The target was a DUF2564 domain-containing protein from Paenibacillus.

Target sequence: MAQYDSNLDNHSVEAQTQNSVDRLHHAVSQALSHPAEQLIEQAEQSRTHAEHAIQQAKDSLGDDAVEVAEDMLGEEVQRLEQAKKTLRS

Starting minibinder: SKKERVYRKQAKIIPMRVRWMGKRIGASDEDIKKLADILIEVARVLVDTEDEEKGRRLNERLANEQPFSEDMKKAARRINRILAKVVKRRLAAN

Predicted structure:
């Protein structure tokens, strides 16, 4: 019983973390396509939400449950910096 | 054993992670399954040998034997690097 509950919790929390990173990817892609302060700010808010979701998953399931999500978040952060750079050029 | 426990946990997680990345790049369900099977095999080698280079070479060989897109090959390399890091950390933990 407890073993199944632990495995189900892992899958659910990992899926929630994945969804947060996917939403960030979408927001960053919009900001890259149409650099504007509002889209950059929305992407920054999405980044904060993804960081919180990753931290919650770390606290519940440990570091290895979030390693892929953290790698993907880092890529999106670099993409967001590019959108900011484009807006200011 | 500790090695077997680590392997079994990674083998359960790998299909979800491959599906997530595969869906992002528009990969077919068939290709997602093939890559998941490859990385499960890579996980076995990483756990059994504790040799990251053996795992990397196996991943490269098996992925190159498939008609994978460049995006799928990049995904395979990315997941392999993360898997090697996770396995190393889990085997080092008490």
């Amino acid at each position: 019983m407890a073993q199944y509950d632990s495995n189900l919790d892992n899958h659910s929390v990992e899926a929630q973390t994945q969804n947060s990173v996917d939403r960030l990817h979408h927001a960053v892609s919009q900001a890259l396509s149409h650099p504007a302060e509002q889209l950059i700010e929305q992407a920054e808010q999405s980044r904060t939400h993804a960081e919180h979701a990753i931290q919650q998953a770390k606290d519940s399931l440990g570091d290895d449950a979030v390693e892929v999500a953290e790698d993907m978040l880092g890529e999106e952060v670099q993409r967001l910096e590019q959108a900011k750079k484009t807006l200011r050029s | 054993s500790k090695k077997e426990r680590v392997y079994r946990k990674q083998a359960k997680i790998i299909p979800m992670r491959v599906r997530w990345m595969g869906k992002r790049i528009g990969a077919s369900d068939e290709d997602i399954k093939k890559l998941a099977d490859i990385l499960i095999e890579v996980a076995r080698v990483l756990v059994d040998t504790e040799d990251e280079e053996k795992g990397r070479r196996l991943n490269e060989r098996l992925a190159n034997e498939q008609p994978f897109s460049e995006d799928m090959k990049k995904a395979a390399r990315r997941i392999n690097r993360i898997l090697a890091k996770v396995v190393k950390r889990r085997l080092a933990a008490n």

Every structure and binding outcome described here came from a computational prediction, and none was measured.

The first trial put tryptophan in place of Arg17, on the binder's first helix, and predicted affinity was far higher than for the starting design. Arginine had formed a salt bridge with target Glu14 and hydrogen bonds to the backbone of Asp64 and Ala65. Tryptophan kept the Ala65 bond and the packing against target Val68, while binder Gln10 bonded to target Asp64 and binder Ile13 settled against Asp64 and Ala65. The rigid ring may have seated the helix better. This variant became the current lead.

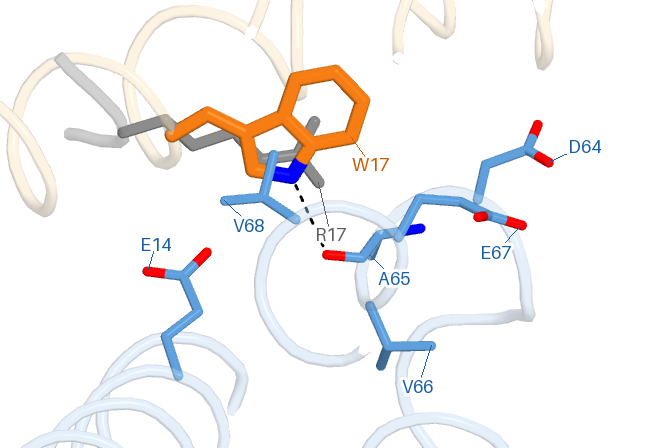
Tryptophan (orange) in place of Arg17 (gray), with target residues including Glu14, Asp64, Ala65 and Val68 in blue. Only one of the repeated predictions is pictured each time, with dashes for its possible hydrogen bonds; the text counts only contacts that most of the models share.

The second trial combined leucine in place of Met21 with histidine in place of Arg90, on the first and fourth helices. Here the pair lowered predicted binding. Leucine reached target Met72 as well as Val68, but histidine traded a salt bridge with target Asp64 for a hydrogen bond, and binder Trp17 shifted its backbone bond from target Ala65 to Asp64. Neither swap could be blamed alone.

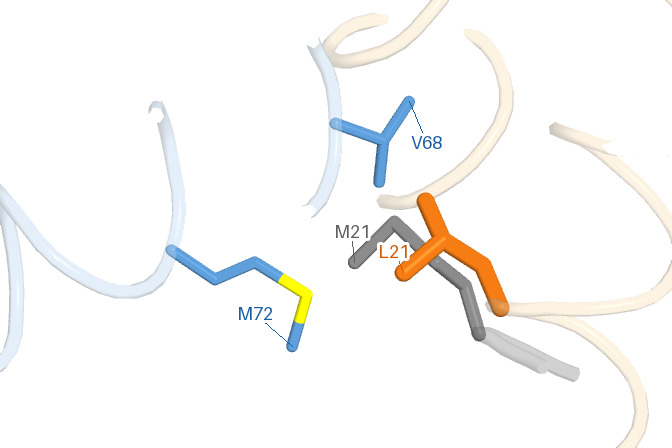
Leucine in place of Met21, beside target Val68 and Met72.

Against the target, the form with phenylalanine in place of Met21 was predicted to perform far worse than the current lead. The ring kept methionine's contact with target Val68 and added Met72, so the contacts did not explain the drop. Possibly a flexible side chain fitted this spot more easily.

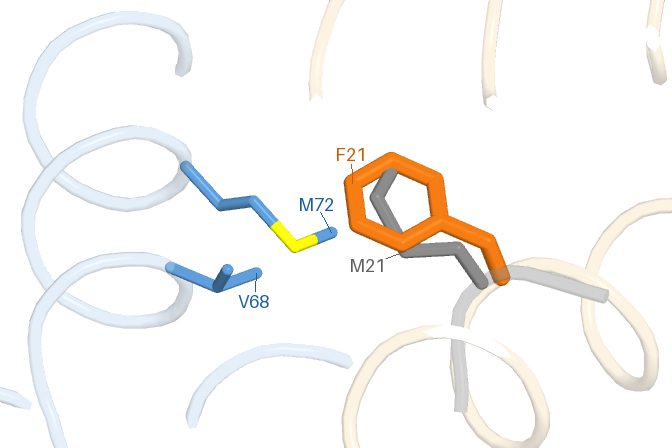
Phenylalanine in place of Met21, beside target Val68 and Met72.

With tyrosine in place of Trp20, on the first helix, modelled affinity was far lower than the current lead's. Tryptophan had spanned two helical stretches of the target, touching Gln18 and Val21 on one and Val68, Ala69 and Met72 on the other, with a hydrogen bond to Asp22. Tyrosine lost Val21 and Asp22, and binder Met21 came away from target Val68. Its shape and polar tip may have suited this largely hydrophobic patch poorly.

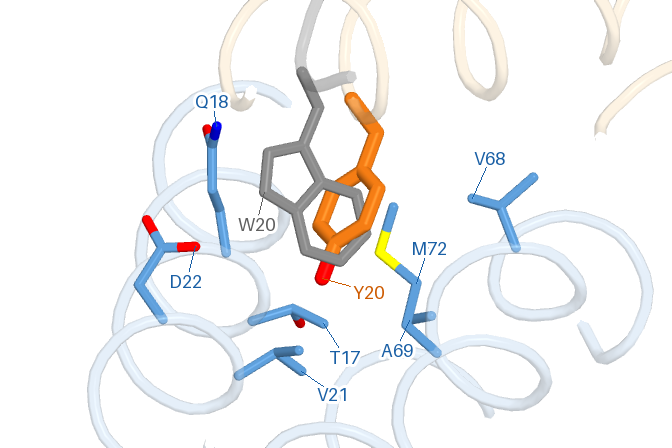
Tyrosine in place of Trp20, among target Gln18, Val21, Asp22, Val68 and Met72.

In the fifth trial, phenylalanine in place of Trp17 sharply lowered computed binding. Phenylalanine lay against target Ala65 and Val68 but, lacking a ring NH, could not donate a hydrogen bond to the Ala65 backbone. Binder Met21, Arg78 and Val86 also lost contacts. Being aromatic was apparently not enough here.

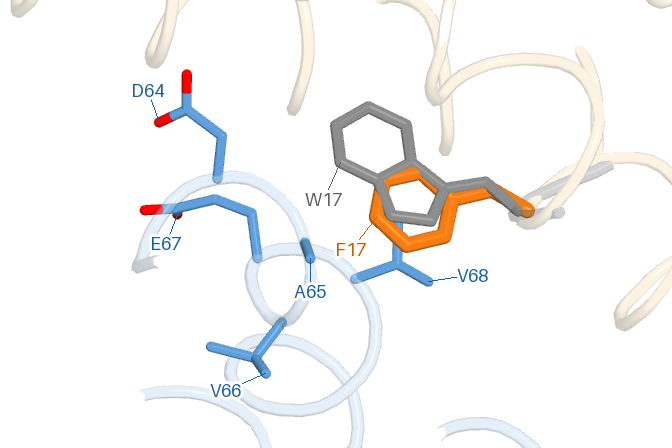
Phenylalanine in place of Trp17, along target Asp64 to Val68.

The form with valine in place of Ile13 was expected to perform far worse than the current lead. From the first helix, isoleucine had rested on target Asp64 and Ala65, whereas valine, one carbon smaller, made no lasting contact. Binder Lys85 also lost its salt bridge to target Glu67. That little extra reach seemed to matter.

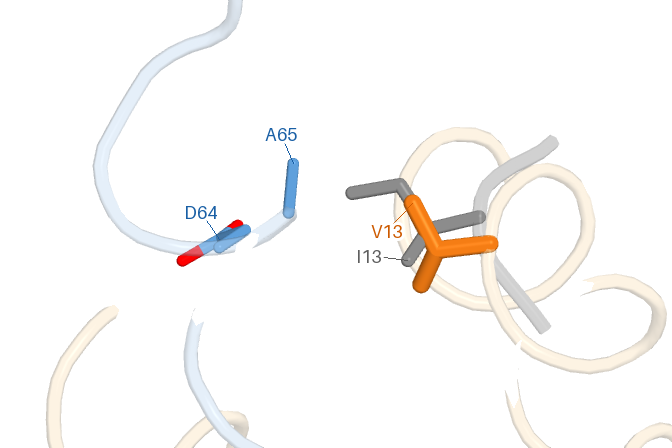
Valine in place of Ile13, near target Asp64 and Ala65.

For the variant with phenylalanine in place of Arg81, on the fourth helix, predicted affinity was lower than the current lead's. Arginine had paired with target Asp71, while the uncharged ring found no stable partner, and binder Arg78 lost its bond to the Asp71 backbone. A positive charge probably suited this acidic surface better.

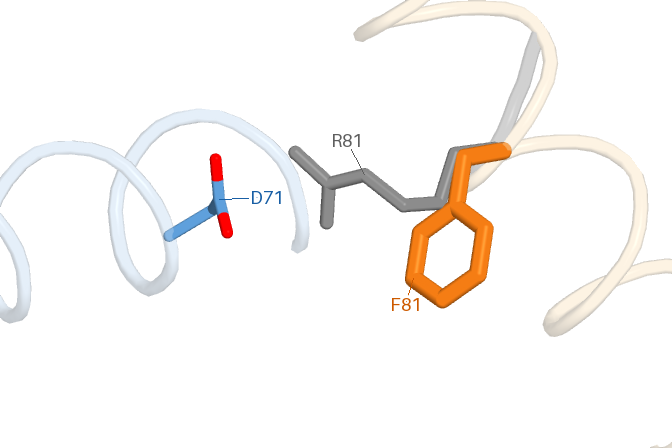
Phenylalanine in place of Arg81, near target Asp71.

Next, methionine in place of Trp17 greatly lowered modelled binding. It still touched target Val68, but the hydrogen bond to the Ala65 backbone disappeared, as did binder Ile13's packing against that residue. A flexible hydrophobic chain seemed unable to stand in for tryptophan's ring and its NH.

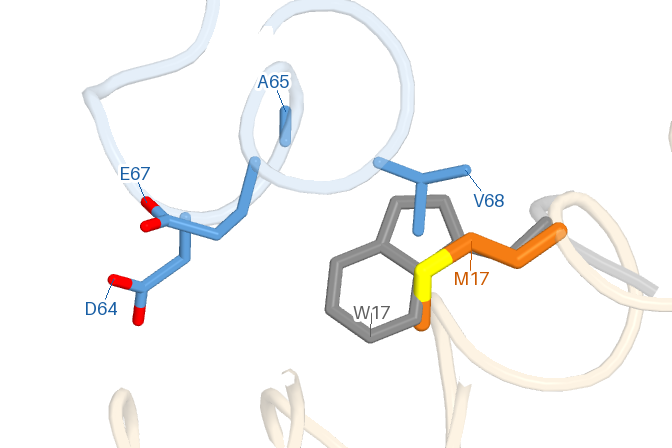
Methionine in place of Trp17, with target Asp64, Ala65, Glu67 and Val68.

With histidine in place of Arg78, on the fourth helix, the binder performed far worse in the prediction than the current lead. Arginine had made salt bridges to target Asp71 and Glu75, bonded to the Asp71 backbone and leaned on Met72. Histidine, shorter and mostly neutral, managed only hydrogen bonds to those acids, and binder Gln10, Ile13 and Trp17 lost contacts too. Both charge and length likely counted.

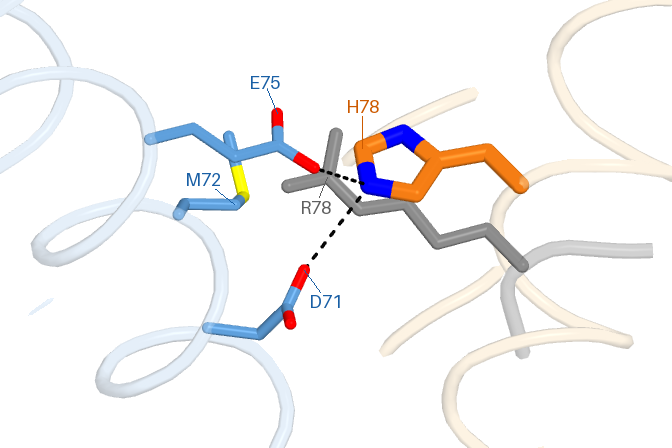
Histidine in place of Arg78, with target Asp71, Met72 and Glu75.

The tenth trial put methionine in place of Trp20, and computed affinity was higher than the current lead's. Methionine gave up target Val21, Asp22 and Ala69, kept Gln18, Val68 and Met72, and added Thr17 and a hydrogen bond from its own backbone to Gln18. Nearby, binder Met16 reached target Leu61, and binder Trp17 gained contacts with target Glu67 and the Asp64 backbone. A slimmer nonpolar chain may have let the helix settle more snugly. The swap joined Trp17 in the current lead.

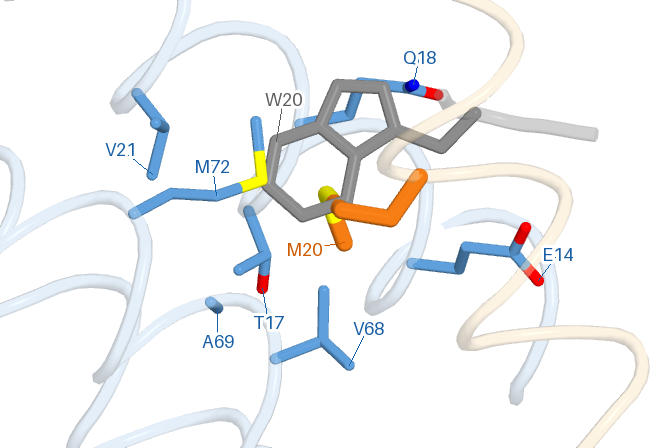
Methionine in place of Trp20, among target Thr17, Gln18, Val21, Val68 and Met72.

Leucine in place of Ile79 kept predicted binding about steady. Both side chains only grazed target Val68 from the fourth helix, so moving the branch point presumably changed little that the target could feel. Isoleucine stayed.

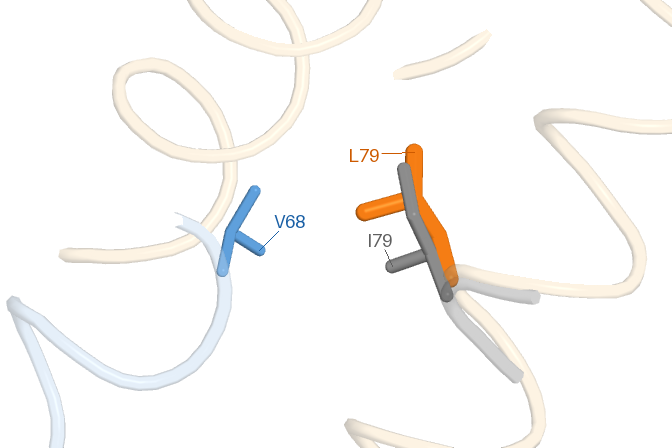
Leucine in place of Ile79, near target Val68.

Against the target, the form with arginine in place of Val86 was modelled as performing worse than the current lead. Arginine retained valine's packing against target Asp64 and Glu67 and added salt bridges to both, but its fourth-helix neighbour Lys85 lost its own bridge to Glu67. The new charge may simply have competed for acids that already had partners.

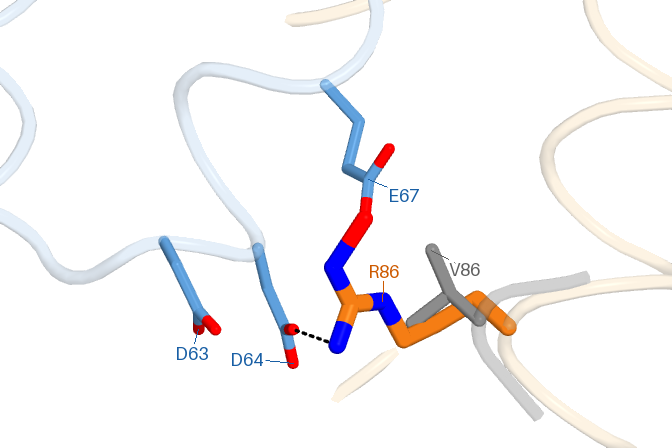
Arginine in place of Val86, with target Asp63, Asp64 and Glu67.

With histidine in place of Trp17, predicted affinity was similar to the current lead's. Histidine sat against target Ala65 and Val68 without tryptophan's backbone hydrogen bonds, much as phenylalanine had, so the contacts did not explain why it fared differently. A flat ring with a polar nitrogen may be what this site prefers, although histidine was also tested with a different neighbour, Met20. Tryptophan was retained.

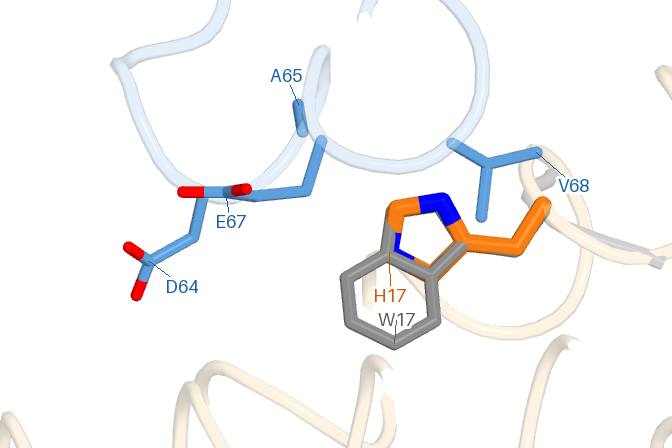
Histidine in place of Trp17, with target Asp64, Ala65, Glu67 and Val68.

The fourteenth trial paired leucine in place of Trp17 with glutamine in place of Met20. Here the swaps lowered computed binding by a wide margin, and the binder could not be placed reliably on the target. Leucine's side chain cannot bond to the backbone of target Asp64 and Ala65, and glutamine put a polar amide where methionine had met target Val68 and Met72. Either or both could have been responsible.

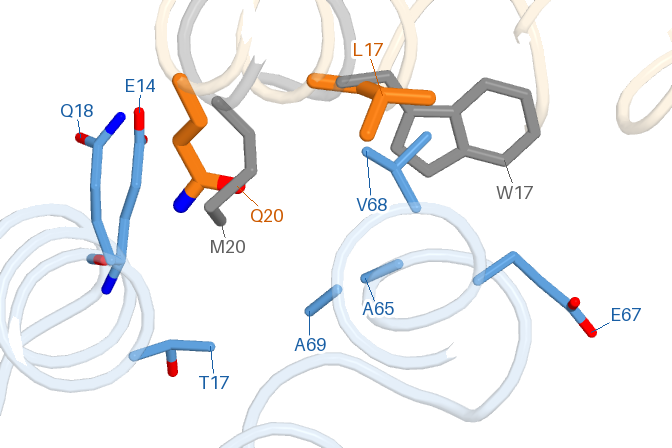
Leucine in place of Trp17 and glutamine in place of Met20, laid onto the earlier design's pose near target Gln18, Ala65 and Val68.

The form with valine in place of Trp17 was predicted to perform far worse than the current lead. No trustworthy binding arrangement emerged, leaving no new contacts to inspect. Small, branched valine probably could not cover target Glu67 and Val68 as the ring had, and its side chain offered no hydrogen bond.

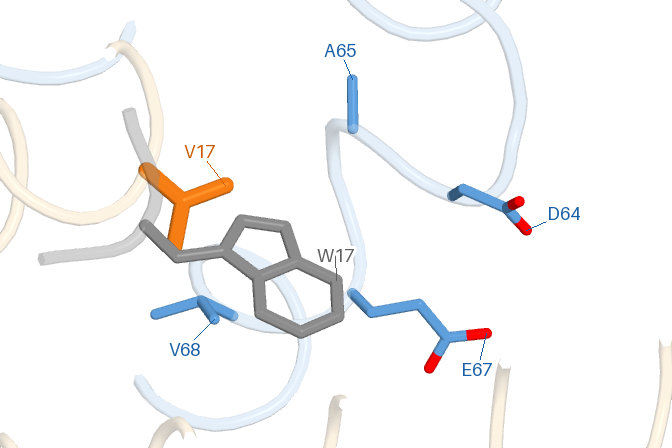
Valine in place of Trp17, with target Asp64, Ala65, Glu67 and Val68.

For alanine in place of Arg89, on the fourth helix, modelled affinity was similar to the current lead's. Salt bridges to target Asp64 and Glu67 vanished, and alanine made no consistent contact. Those bridges may have been dispensable because binder Lys85 and Arg90 served the same acids. The swap was not carried forward.

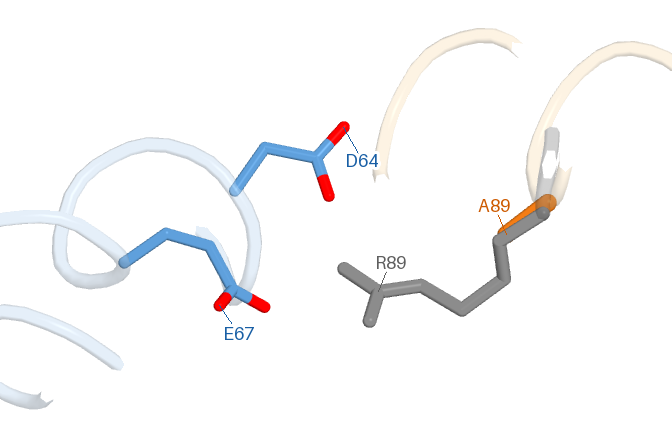
Alanine in place of Arg89, near target Asp64 and Glu67.

Aspartate in place of Arg24, on the first helix, steeply lowered predicted binding. In the current lead, arginine had formed salt bridges with target Asp22 and Glu76 and lain against His25 and Met72. The variant's position on the target was too uncertain to interpret, but a negative charge facing those acids would plausibly be repelled.

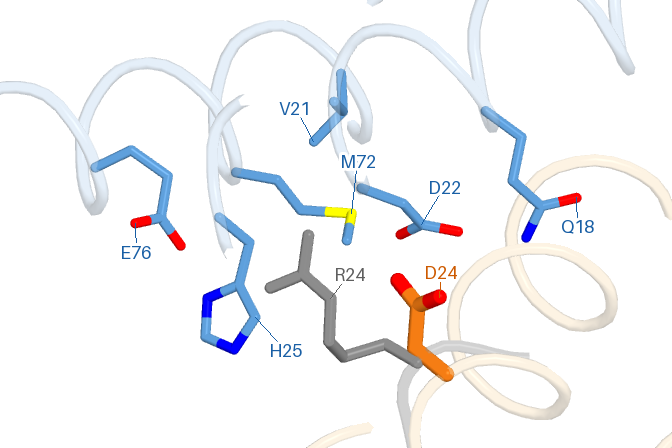
Aspartate in place of Arg24, laid onto the earlier design's pose near target Asp22, His25, Met72 and Glu76.

The form with leucine in place of Met20 and valine in place of Arg24 was predicted to perform better than the current lead. Leucine dropped target Thr17 and the hydrogen bond to Gln18, but reached Val21 and Ala69 while still touching Gln18, Val68 and Met72. Valine gave up arginine's salt bridges and nestled against target Val21, Asp22, His25 and Met72, and binder Lys23 came to rest on Asp22. Fuller hydrophobic packing may have outweighed the lost charge, though neither swap was tested alone. Both were kept.

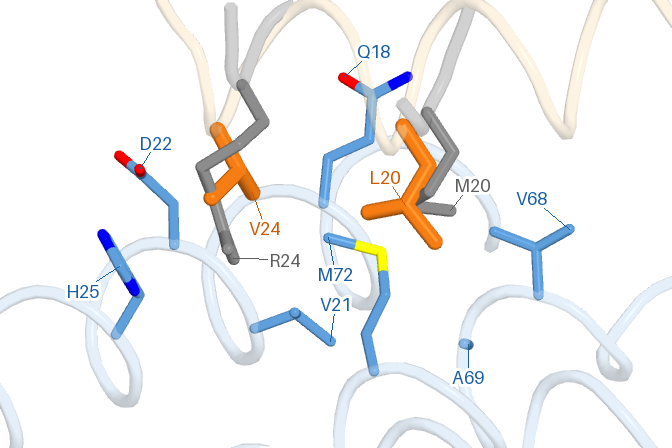
Leucine in place of Met20 and valine in place of Arg24, among target Val21, Asp22, His25, Val68 and Met72.

That variant, carrying Trp17, Leu20 and Val24, was the best overall, with a confidently modelled interface and predicted binding far better than at the start.

Final sequence: SKKERVYRKQAKIIPMWVRLMGKVIGASDEDIKKLADILIEVARVLVDTEDEEKGRRLNERLANEQPFSEDMKKAARRINRILAKVVKRRLAAN

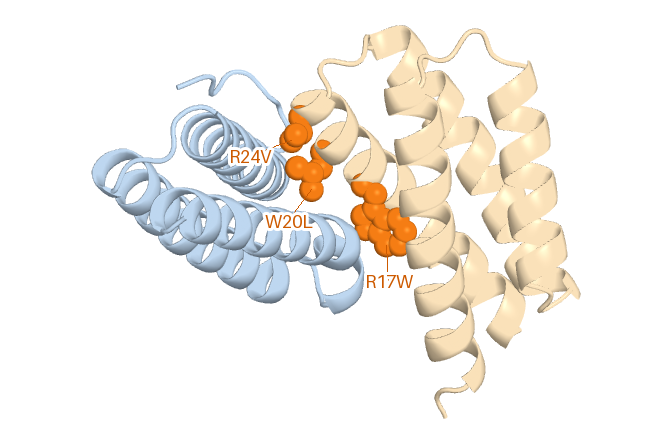
The whole final complex, with the target in pale blue, the binder in pale orange and the changed side chains Trp17, Leu20 and Val24 as orange spheres.

For this target, the predictions favored a binder whose first helix supplied close packing and whose fourth supplied well-placed positive charge. Binder position 17 did best with a nitrogen-containing ring, tryptophan or histidine, against target Ala65 and Val68, while arginine, phenylalanine, methionine and valine fell far short. Position 20 preferred a nonpolar, nonaromatic chain between target Gln18 and Met72: methionine, or leucine together with valine at 24. Binder Ile13 appeared to need its full reach, and Met21 was best left alone.

On the fourth helix, the predictions favored keeping Arg78 opposite target Asp71 and Glu75, Arg81 near Asp71, and compact Val86 against target Asp64 and Glu67. Binder positions 79 and 89 tolerated the swaps tried. The things to avoid were an acid at 24, phenylalanine at 21 or 81, tyrosine at 20 and an extra arginine at 86. Even on so acidic a surface, more salt bridges did not reliably mean stronger predicted binding.